# Designing a nanobody against a Fusobacteriaceae DNA polymerase beta domain

The target, a DNA polymerase beta domain protein region from Fusobacteriaceae: MINLRKINLLRDKLQILYNAERVYVFGSYAWGEPTEDSDLDILVISNKFKELSLGKRIAKATDILFDLDFPVDLVVETSEEFNLSKNTRGSLESYVDSKGVVLHG

The starting nanobody: QVKLEESGGGLVQAGGSLRLSCAASGRTLINFIVGWFRQTPGKERELVAAIIMSDGSTHYADSVKGRFTISRDNAKSTVYLQMNSLKPEDTAVYYCAARELKTGKQYWGPGTQVTVSS

This is the structural model for those sequences.
């Protein structure tokens, strides 16, 4: 299991890297029953790299990701992207908005 | 389950070029982020360049930006690092590493020596 200290350290690193408006946990760690093999699902809201594709935004975090000893699924969206998508019924963003755990913001 | 093997290292004069290859066997790398790291004795390993295998998105350390280019060939499960305008400070052991995005599992190659003489 990934403990709160590891989660908070990761949150701090992502917050600094992305100048994040908000950081959420979603998935099993937020609303499910995580197992030893469960990834930590993180959604970052940030406008810092809005000109970049989603893949390029995640690539910025390579050094952080390679230092982790636990699995992470990272999503990085602008505030506009998140707000538009959360209005779609059944979207990931709608579940994150309603059930996600706020780590920052 | 994934084995990485670097090749292409060696001795080169300052201002020269080398091309490193990282070949994977076992599984495809489509769902991985792959990075080149380098390390000199007594120092921490540092990230040089990375690529998201699925869409080709790249990231570079500031010290190599404009001189090094990372690329991939998903059909061959291979990642390349083209190193141009080499400097003596680029001398290091270069490691290829792959992290599976969904599981966080990491695989590291044994490394290849790059030596840039003045």
């Amino acid at each position: 299991m990934i403990n709160l200290r590891k989660i908070n350290l990761l949150r701090d690193k992502l917050q600094i890297l992305y100048n994040a408006e908000r950081v959420y946990v979603f998935g099993s760690y937020a609303w499910g029953e995580p197992t030893e093999d469960s990834d930590l699902d993180i959604l970052v809201i940030s406008n810092k790299f809005k000109e970049l594709s989603l893949g390029k935004r995640i690539a910025k975090a390579t050094d952080i990701l390679f230092d982790l000893d636990f699995p992470v699924d990272l999503v990085v969206e602008t505030s506009e992207e998140f707000n538009l998508s959360k209005n779609t019924r059944g979207s990931l963003e709608s579940y994150v908005d309603s059930k996600g755990v706020v780590l920052h913001g | 389950q994934v084995k990485l093997e670097e090749s292409g290292g060696g001795l080169v004069q300052a201002g020269g070029s080398l091309r490193l290859s990282c070949a994977a066997s076992g599984r495809t790398l489509i769902n991985f982020i792959v990075g080149w790291f380098r390390q000199t004795p007594g120092k921490e390993r540092e990230l040089v360049a990375a690529i998201i295998m699925s869409d080709g998105s790249t990231h570079y350390a500031d010290s190599v930006k404009g001189r090094f280019t990372i690329s991939r060939d998903n059909a061959k499960s291979t990642v390349y690092l083209q190193m141009n305008s080499l400097k003596p400070e680029d001398t290091a052991v270069y490691y290829c590493a792959a992290r599976e995005l969904k599981t966080g599992k990491q695989y590291w190659g044994p490394g290849t020596q790059v030596t840039v003489s003045s």

The site was a helical stretch of the target, roughly G55 to D67, and the loop and strand following it. The nanobody's CDR2 lay against target G55 to K60, while its I33, F37, L47, A50 and A97 covered target T62, D63 and F66. From CDR3, R99 and Q106 hydrogen-bonded to the target's backbone around the end of the helix. Numbering is sequential along each chain, with no antibody scheme.

Every change below was made in the nanobody, and each mutant was compared with the best design so far, called the reference. All structures and binding effects are computed estimates that only experiments could confirm.

Mutant 1. The I33→L and K102→R mutant outperformed the reference in predicted binding. In CDR1, L33 kept isoleucine's contacts with target T62 and F66 and also reached L65. In CDR3, K102 had only grazed the target, whereas R102 formed a salt bridge with target D73. Either gain could have outweighed a new approach between like charges, nanobody K65 and target K60. Both changes were carried forward.

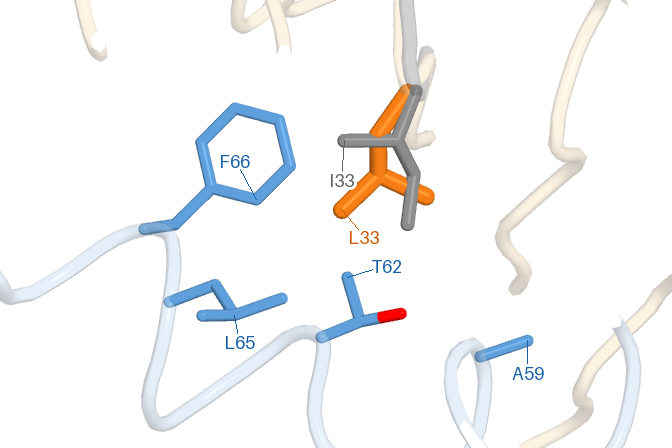
I33→L beside target T62, L65 and F66, with the old side chain gray, the new one orange and target residues blue. These views use one predicted model apiece and draw its polar contacts as dashes; only those that persist from model to model count as bonds in the text.

Mutant 2. The S57→T mutant seemed, in the model, to bind less strongly than the reference. This CDR2 serine had rested against target G55 and K56 and hydrogen-bonded to the K56 backbone. With threonine, the nanobody had no reliable placement. The hydroxyl survived, so the extra methyl may have been awkward this close to the helix. S57 stayed.

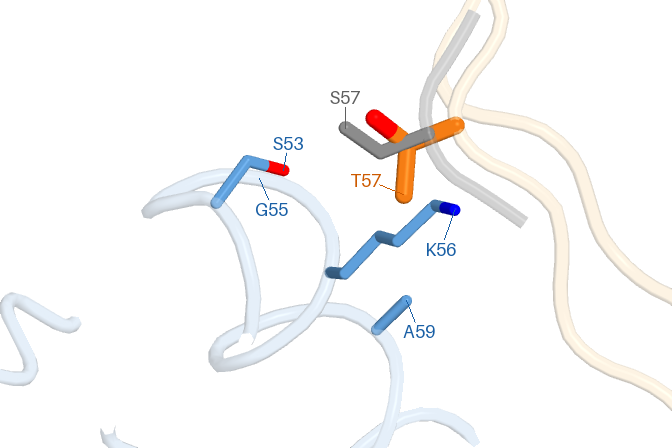
S57→T with target S53, G55, K56 and A59.

Mutant 3. Here was the takeaway for G35→M with I52→H: predicted binding deteriorated sharply. G35 in CDR1 had skimmed target F66, and I52 in CDR2 had covered target G55, I58 and A59. The mutant's position on the target became uncertain. Added bulk at 35 or a polar ring on that greasy patch could have been responsible, and neither was kept.

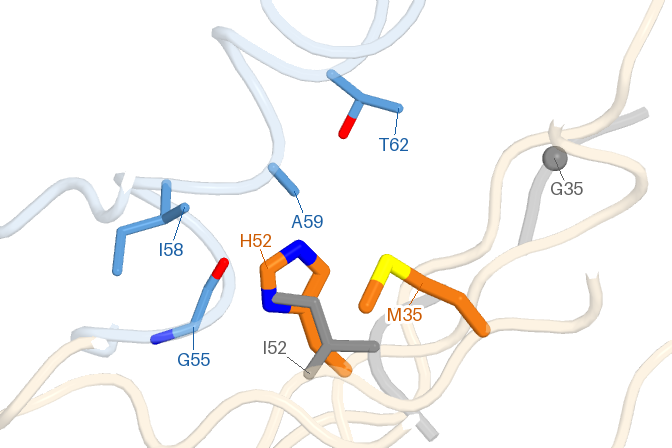
I52→H and G35→M with target G55, I58, A59 and T62.

Mutant 4. Introducing A98→D and T103→F greatly lowered the predicted affinity. These CDR3 residues had been marginal contacts, A98 with target F66 and T103 with target P71, yet the mutant found no convincing binding position. A charge beside the hydrophobic contacts or a large ring in the loop may have disturbed CDR3's shape. Both were dropped.

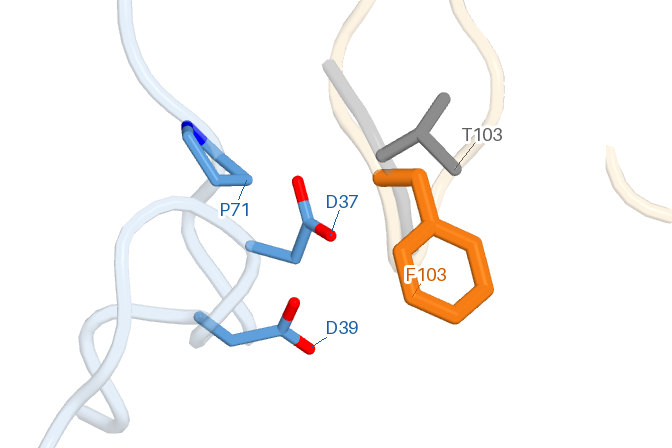
T103→F, overlaid on the earlier design's pose, with target D37, D39 and P71.

Mutant 5. As for G35→Q, the nanobody ended up binding far worse in the model, with no dependable pose, and glycine stayed. Position 35 lay close to target F66, and glutamine alone was enough to do the damage. Together with the methionine in mutant 3, this suggested that the lack of a side chain left room for the target's ring.

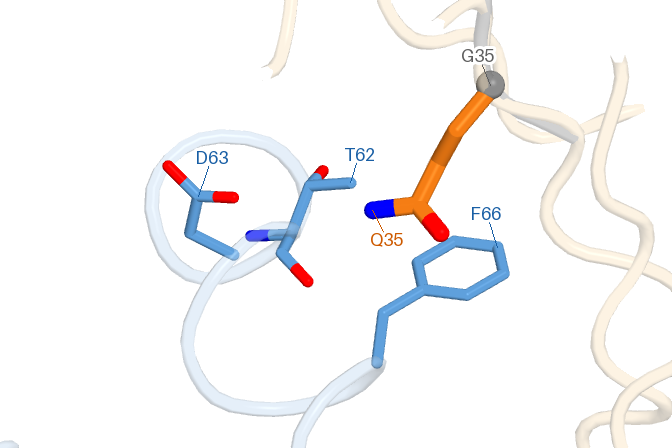
G35→Q, overlaid on the earlier design's pose, with target T62, D63 and F66.

Mutant 6. Per the model, Q106→N probably boosted affinity by a large margin. Both CDR3 residues lay against target F66 and hydrogen-bonded to its backbone, so the contacts alone did not explain the gain. Asparagine carries the same amide on a shorter, less flexible arm, which may have fitted the gap better. This mutant became the reference.

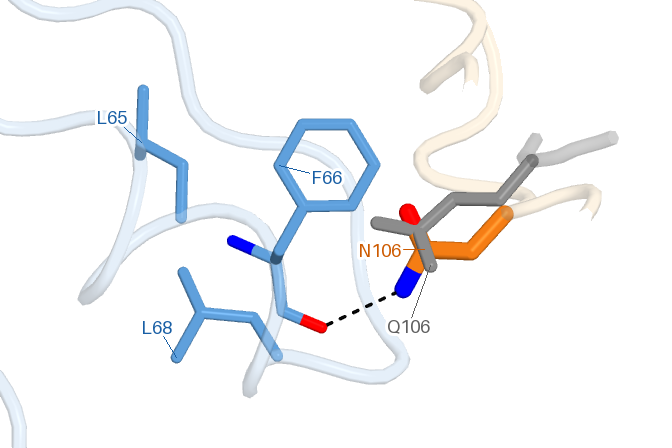
Q106→N with target L65, F66 and L68.

Mutant 7. The T103→D and G104→E mutant fell far short of the reference in predicted binding. D103 brushed target F70 and P71 as threonine had, while E104 pressed against them where glycine had made only glancing contact. The salt bridge from nanobody R102 to target D73, absent in the reference, even returned. Perhaps the new acids were unwelcome near target D69, or the loop needed glycine's flexibility. Neither was kept.

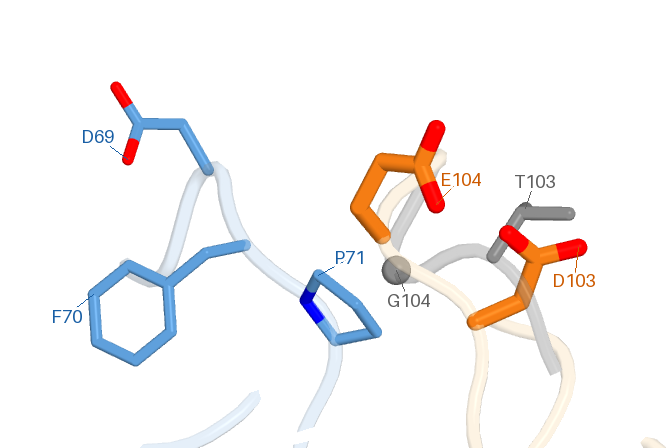
T103→D and G104→E with target D69, F70 and P71.

Mutant 8. The R99→I and G104→T mutant appeared to bind far less strongly, and the model could not settle on a pose. Nanobody R99 had lain along target L65 and F66 while hydrogen-bonding to the backbone of L65, L68 and F70. Isoleucine's side chain cannot make such bonds, though replacing G104 next to the target's loop may also have hurt. Both were discarded.

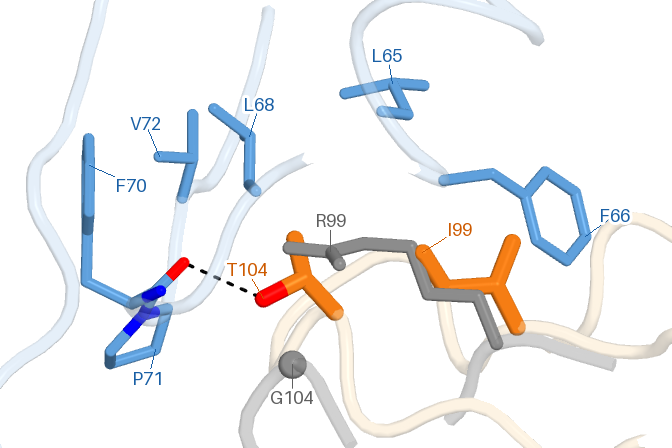
R99→I and G104→T with target L65, F66, L68 and F70 to V72.

Mutant 9. For E100→D, the takeaway was that predicted binding held steady. Neither acid made lasting contact with the target from this CDR3 position, so shortening the side chain while preserving its charge apparently mattered little. The reference kept E100.

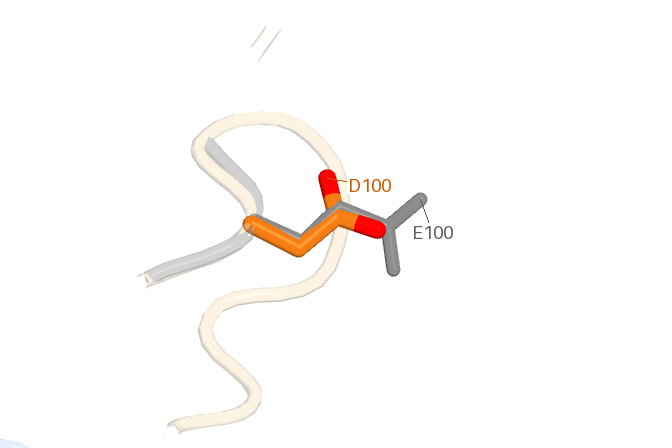
E100→D, with no target residue close enough to be drawn.

Mutant 10. Introducing D55→E and N106→Q sharply lowered the computed affinity. In CDR2, E55 skimmed target S53 as well as the G55 that aspartate had brushed, and nanobody I52 lost its contact with target A59. Q106 still bonded to the target's F66 backbone, but it undid the change from mutant 6, making it the likelier culprit. Neither was adopted.

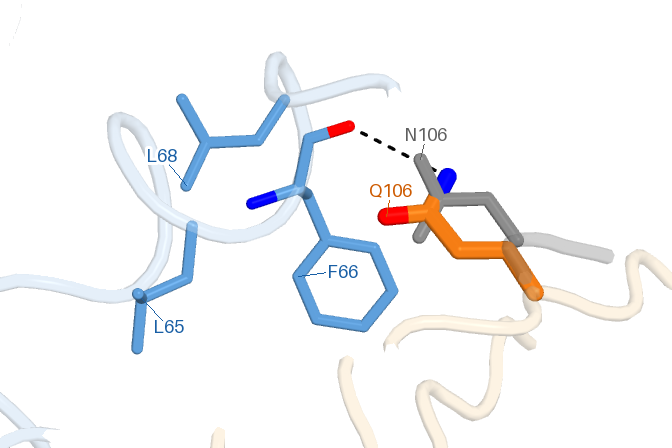
N106→Q with target L65, F66 and L68.

Mutant 11. With A97→L and G104→V, the nanobody ended up with much worse predicted binding and no trustworthy placement. Its small A97 had sat directly against target F66, and its G104 had lightly touched target L68 to P71. Larger branched side chains could have crowded either spot, so both original residues stayed.

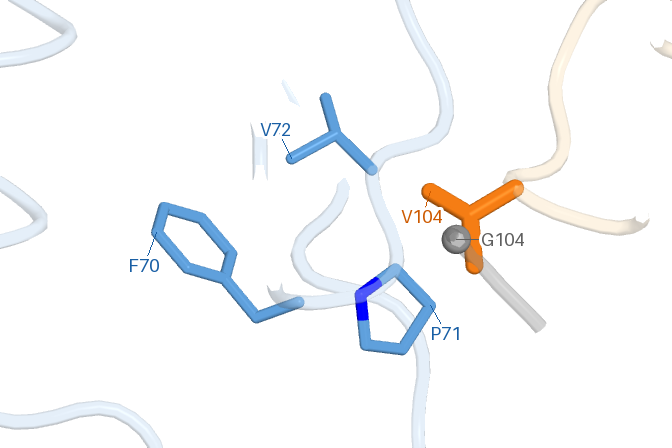
G104→V with target F70, P71 and V72.

Mutant 12. According to the model, E100→D with L101→M probably raised affinity. D100 remained clear of the target, while M101 grazed target L65 and V72 in place of leucine's P71. Elsewhere, nanobody R45 gained a salt bridge with target D63, and N106 added a hydrogen bond to the target's L68 backbone. Since E100→D alone had been neutral, the flexible methionine, by itself or with D100, may have let the nanobody settle differently. Both were carried forward.

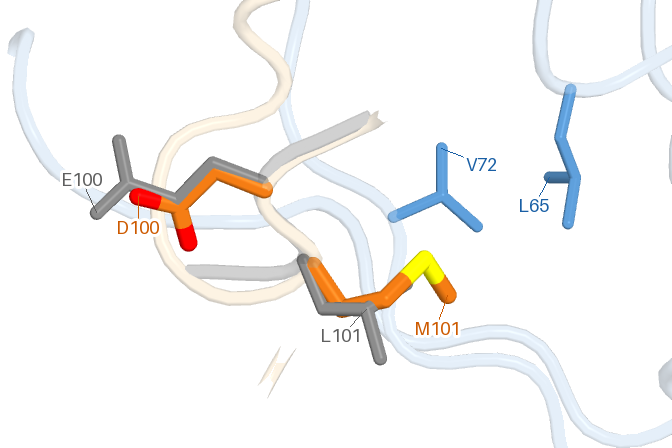
L101→M and E100→D with target L65 and V72.

Mutant 13. The R99→K mutant badly underperformed the reference in modelled binding. Lysine kept the charge, the packing on target L65 and F66, and the bond to the L65 backbone. However, the bonds to target L68 and F70 vanished, as did the one from nanobody N106 to L68. Arginine's broad guanidinium group can reach several backbone carbonyls at once, which lysine's compact tip apparently could not. R99 stayed.

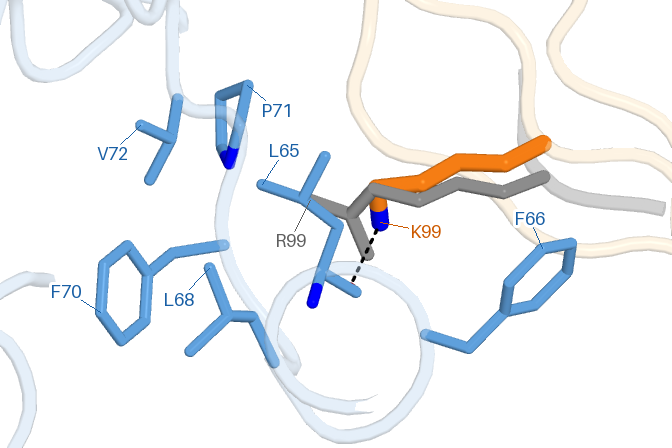
R99→K with target L65, F66, L68 and F70 to V72.

Mutant 14. The A50→L and I52→W mutant looked, by prediction, to bind much less strongly than the reference. In CDR2, A50 had fitted against target T62, and I52 against target G55, I58 and A59. The enlarged pair left the pose unresolved, perhaps because the helix lay too close for more bulk, even hydrophobic bulk. Both were dropped.

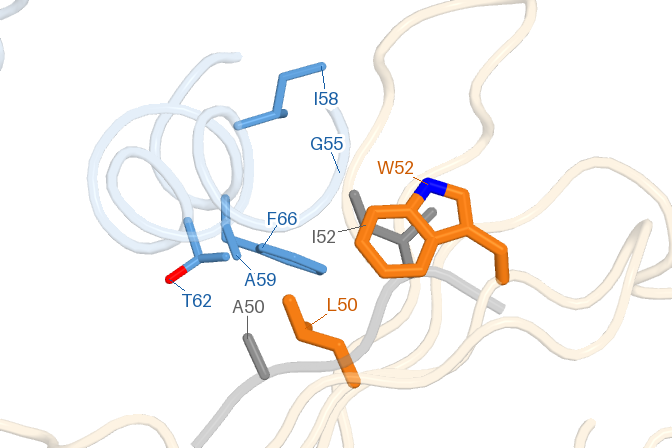
I52→W and A50→L with target G55, I58, A59, T62 and F66.

Mutant 15. The takeaway for N106→Q on its own: predicted binding deteriorated steeply. Glutamine kept the contacts with target F66 but lost the bond to the L68 backbone, and the salt bridge from nanobody R45 to target D63 disappeared too. In line with mutants 6 and 10, one extra methylene seemed to misplace the amide. N106 stayed.

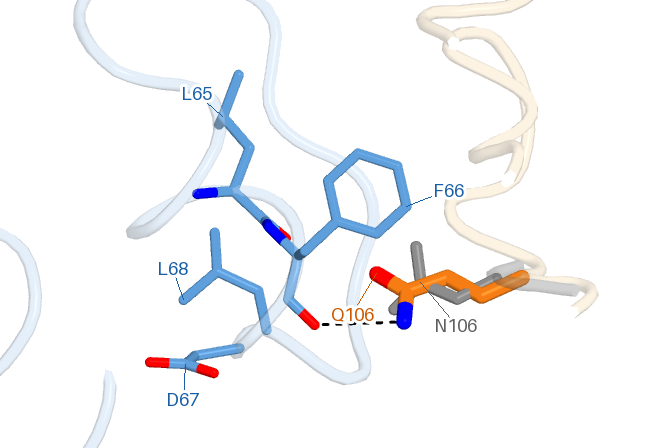
N106→Q with target L65, F66, D67 and L68.

Mutant 16. Introducing I52→Q and R99→M cut the predicted affinity severely, and no clear binding position emerged. Glutamine brought a polar group where isoleucine had covered target I58 and A59. Methionine offered a long side chain but none of arginine's hydrogen bonds to the target's backbone. Either could explain the loss, and neither was kept.

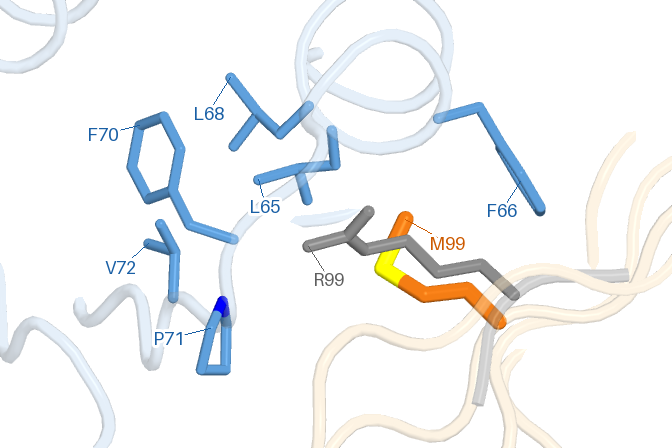
R99→M with target L65, F66, L68 and F70 to V72.

Mutant 17. As for R102→F with N106→F, modelled binding ended up far worse, with the pose in doubt. R102 had only brushed target P71 in the reference, whereas N106 had bonded to the backbone of target F66 and L68. Swapping that small amide for a bulky ring seemed the likelier cause, though the pair was not separated. Both were discarded.

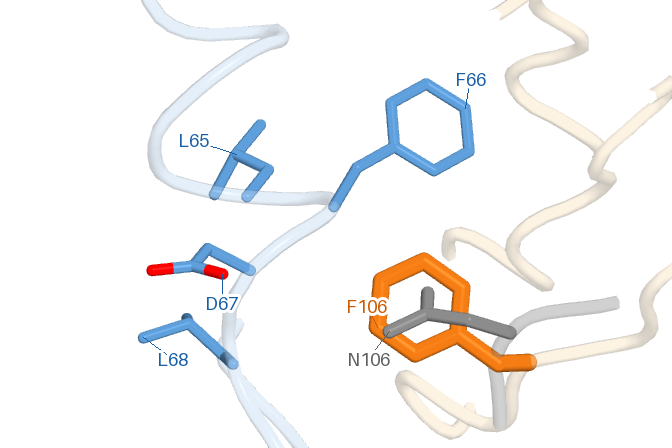
N106→F with target L65, F66, D67 and L68.

Mutant 18. Per the model, H59→Y probably left affinity about the same. Tyrosine lay against target A59 and K60 just as histidine had, suggesting that either flat ring could serve at this CDR2 position. The reference kept H59.

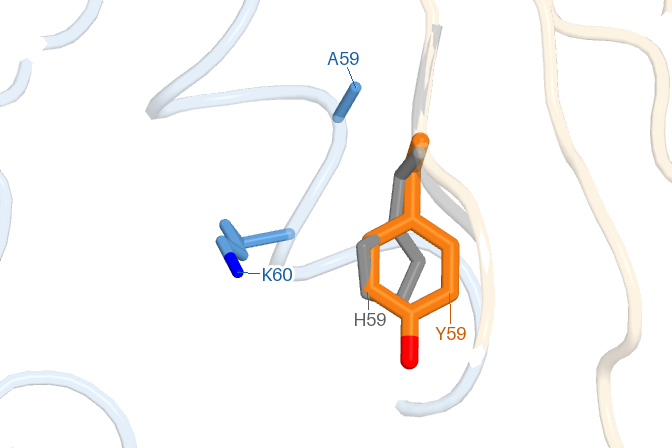
H59→Y with target A59 and K60.

Mutant 19. The R99→T and R102→N mutant trailed the reference by a wide margin in predicted binding and could not be placed reliably. R102 had been a faint contact with target P71, but threonine at 99 was probably too short to reproduce arginine's bonds to the target's backbone. That reading fitted the other replacements of R99, although both changes could have contributed. Neither was kept.

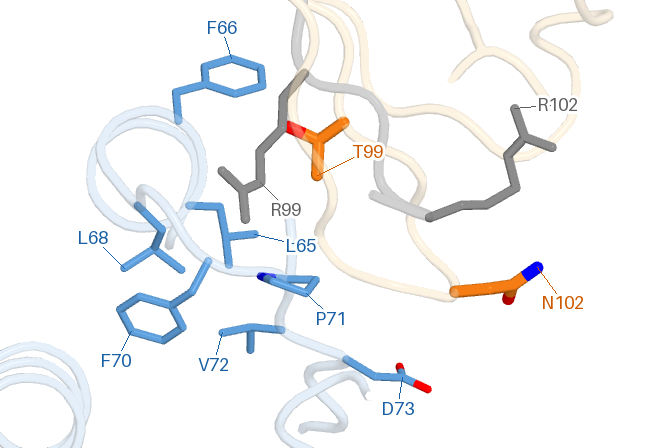
R99→T and R102→N with target L65, F66, L68 and F70 to D73.

The best design overall was mutant 12, carrying I33→L, E100→D, L101→M, K102→R and Q106→N. It was predicted to bind far better than the starting nanobody, with a confidently modelled interface.

Its sequence: QVKLEESGGGLVQAGGSLRLSCAASGRTLINFLVGWFRQTPGKERELVAAIIMSDGSTHYADSVKGRFTISRDNAKSTVYLQMNSLKPEDTAVYYCAARDMRTGKNYWGPGTQVTVSS

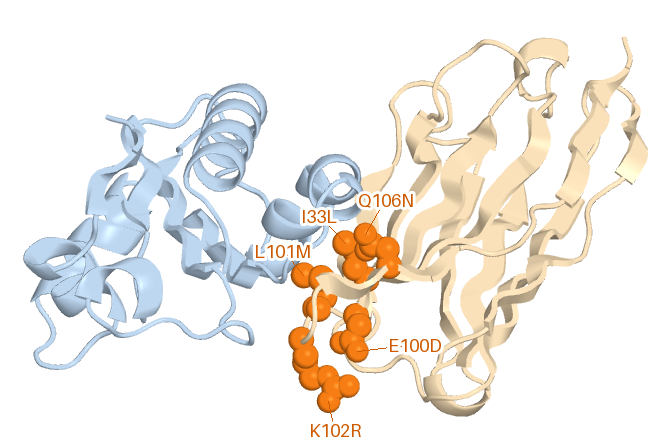
The whole final complex, with the target pale blue, the nanobody pale orange and side chains that differ from the start as orange spheres.

The predictions favored a close hydrophobic fit around target T62, L65 and F66, supplied by nanobody L33, F37, L47, A50 and A97, with glycine leaving room at 35. Where the target's helix ended, they favored precisely placed hydrogen-bond donors: arginine at nanobody 99 for the backbone of L65, L68 and F70, and asparagine at 106 for that of F66 and L68. Even lysine and glutamine, their respective close relatives, were predicted to be much poorer.

Further along the helix, the favored design set I52 and a small S57 against target G55 to A59, with histidine or tyrosine at nanobody 59. Its framework R45 paired with target D63 and D67, and position 100 accepted either acid. The predictions argued against long side chains at nanobody 35 and threonine at 57. They also cautioned against enlarging A50, A97 or G104, replacing I52 with polar or bulky residues, and adding acids beside the target's D69 loop, although those changes were only tested in pairs.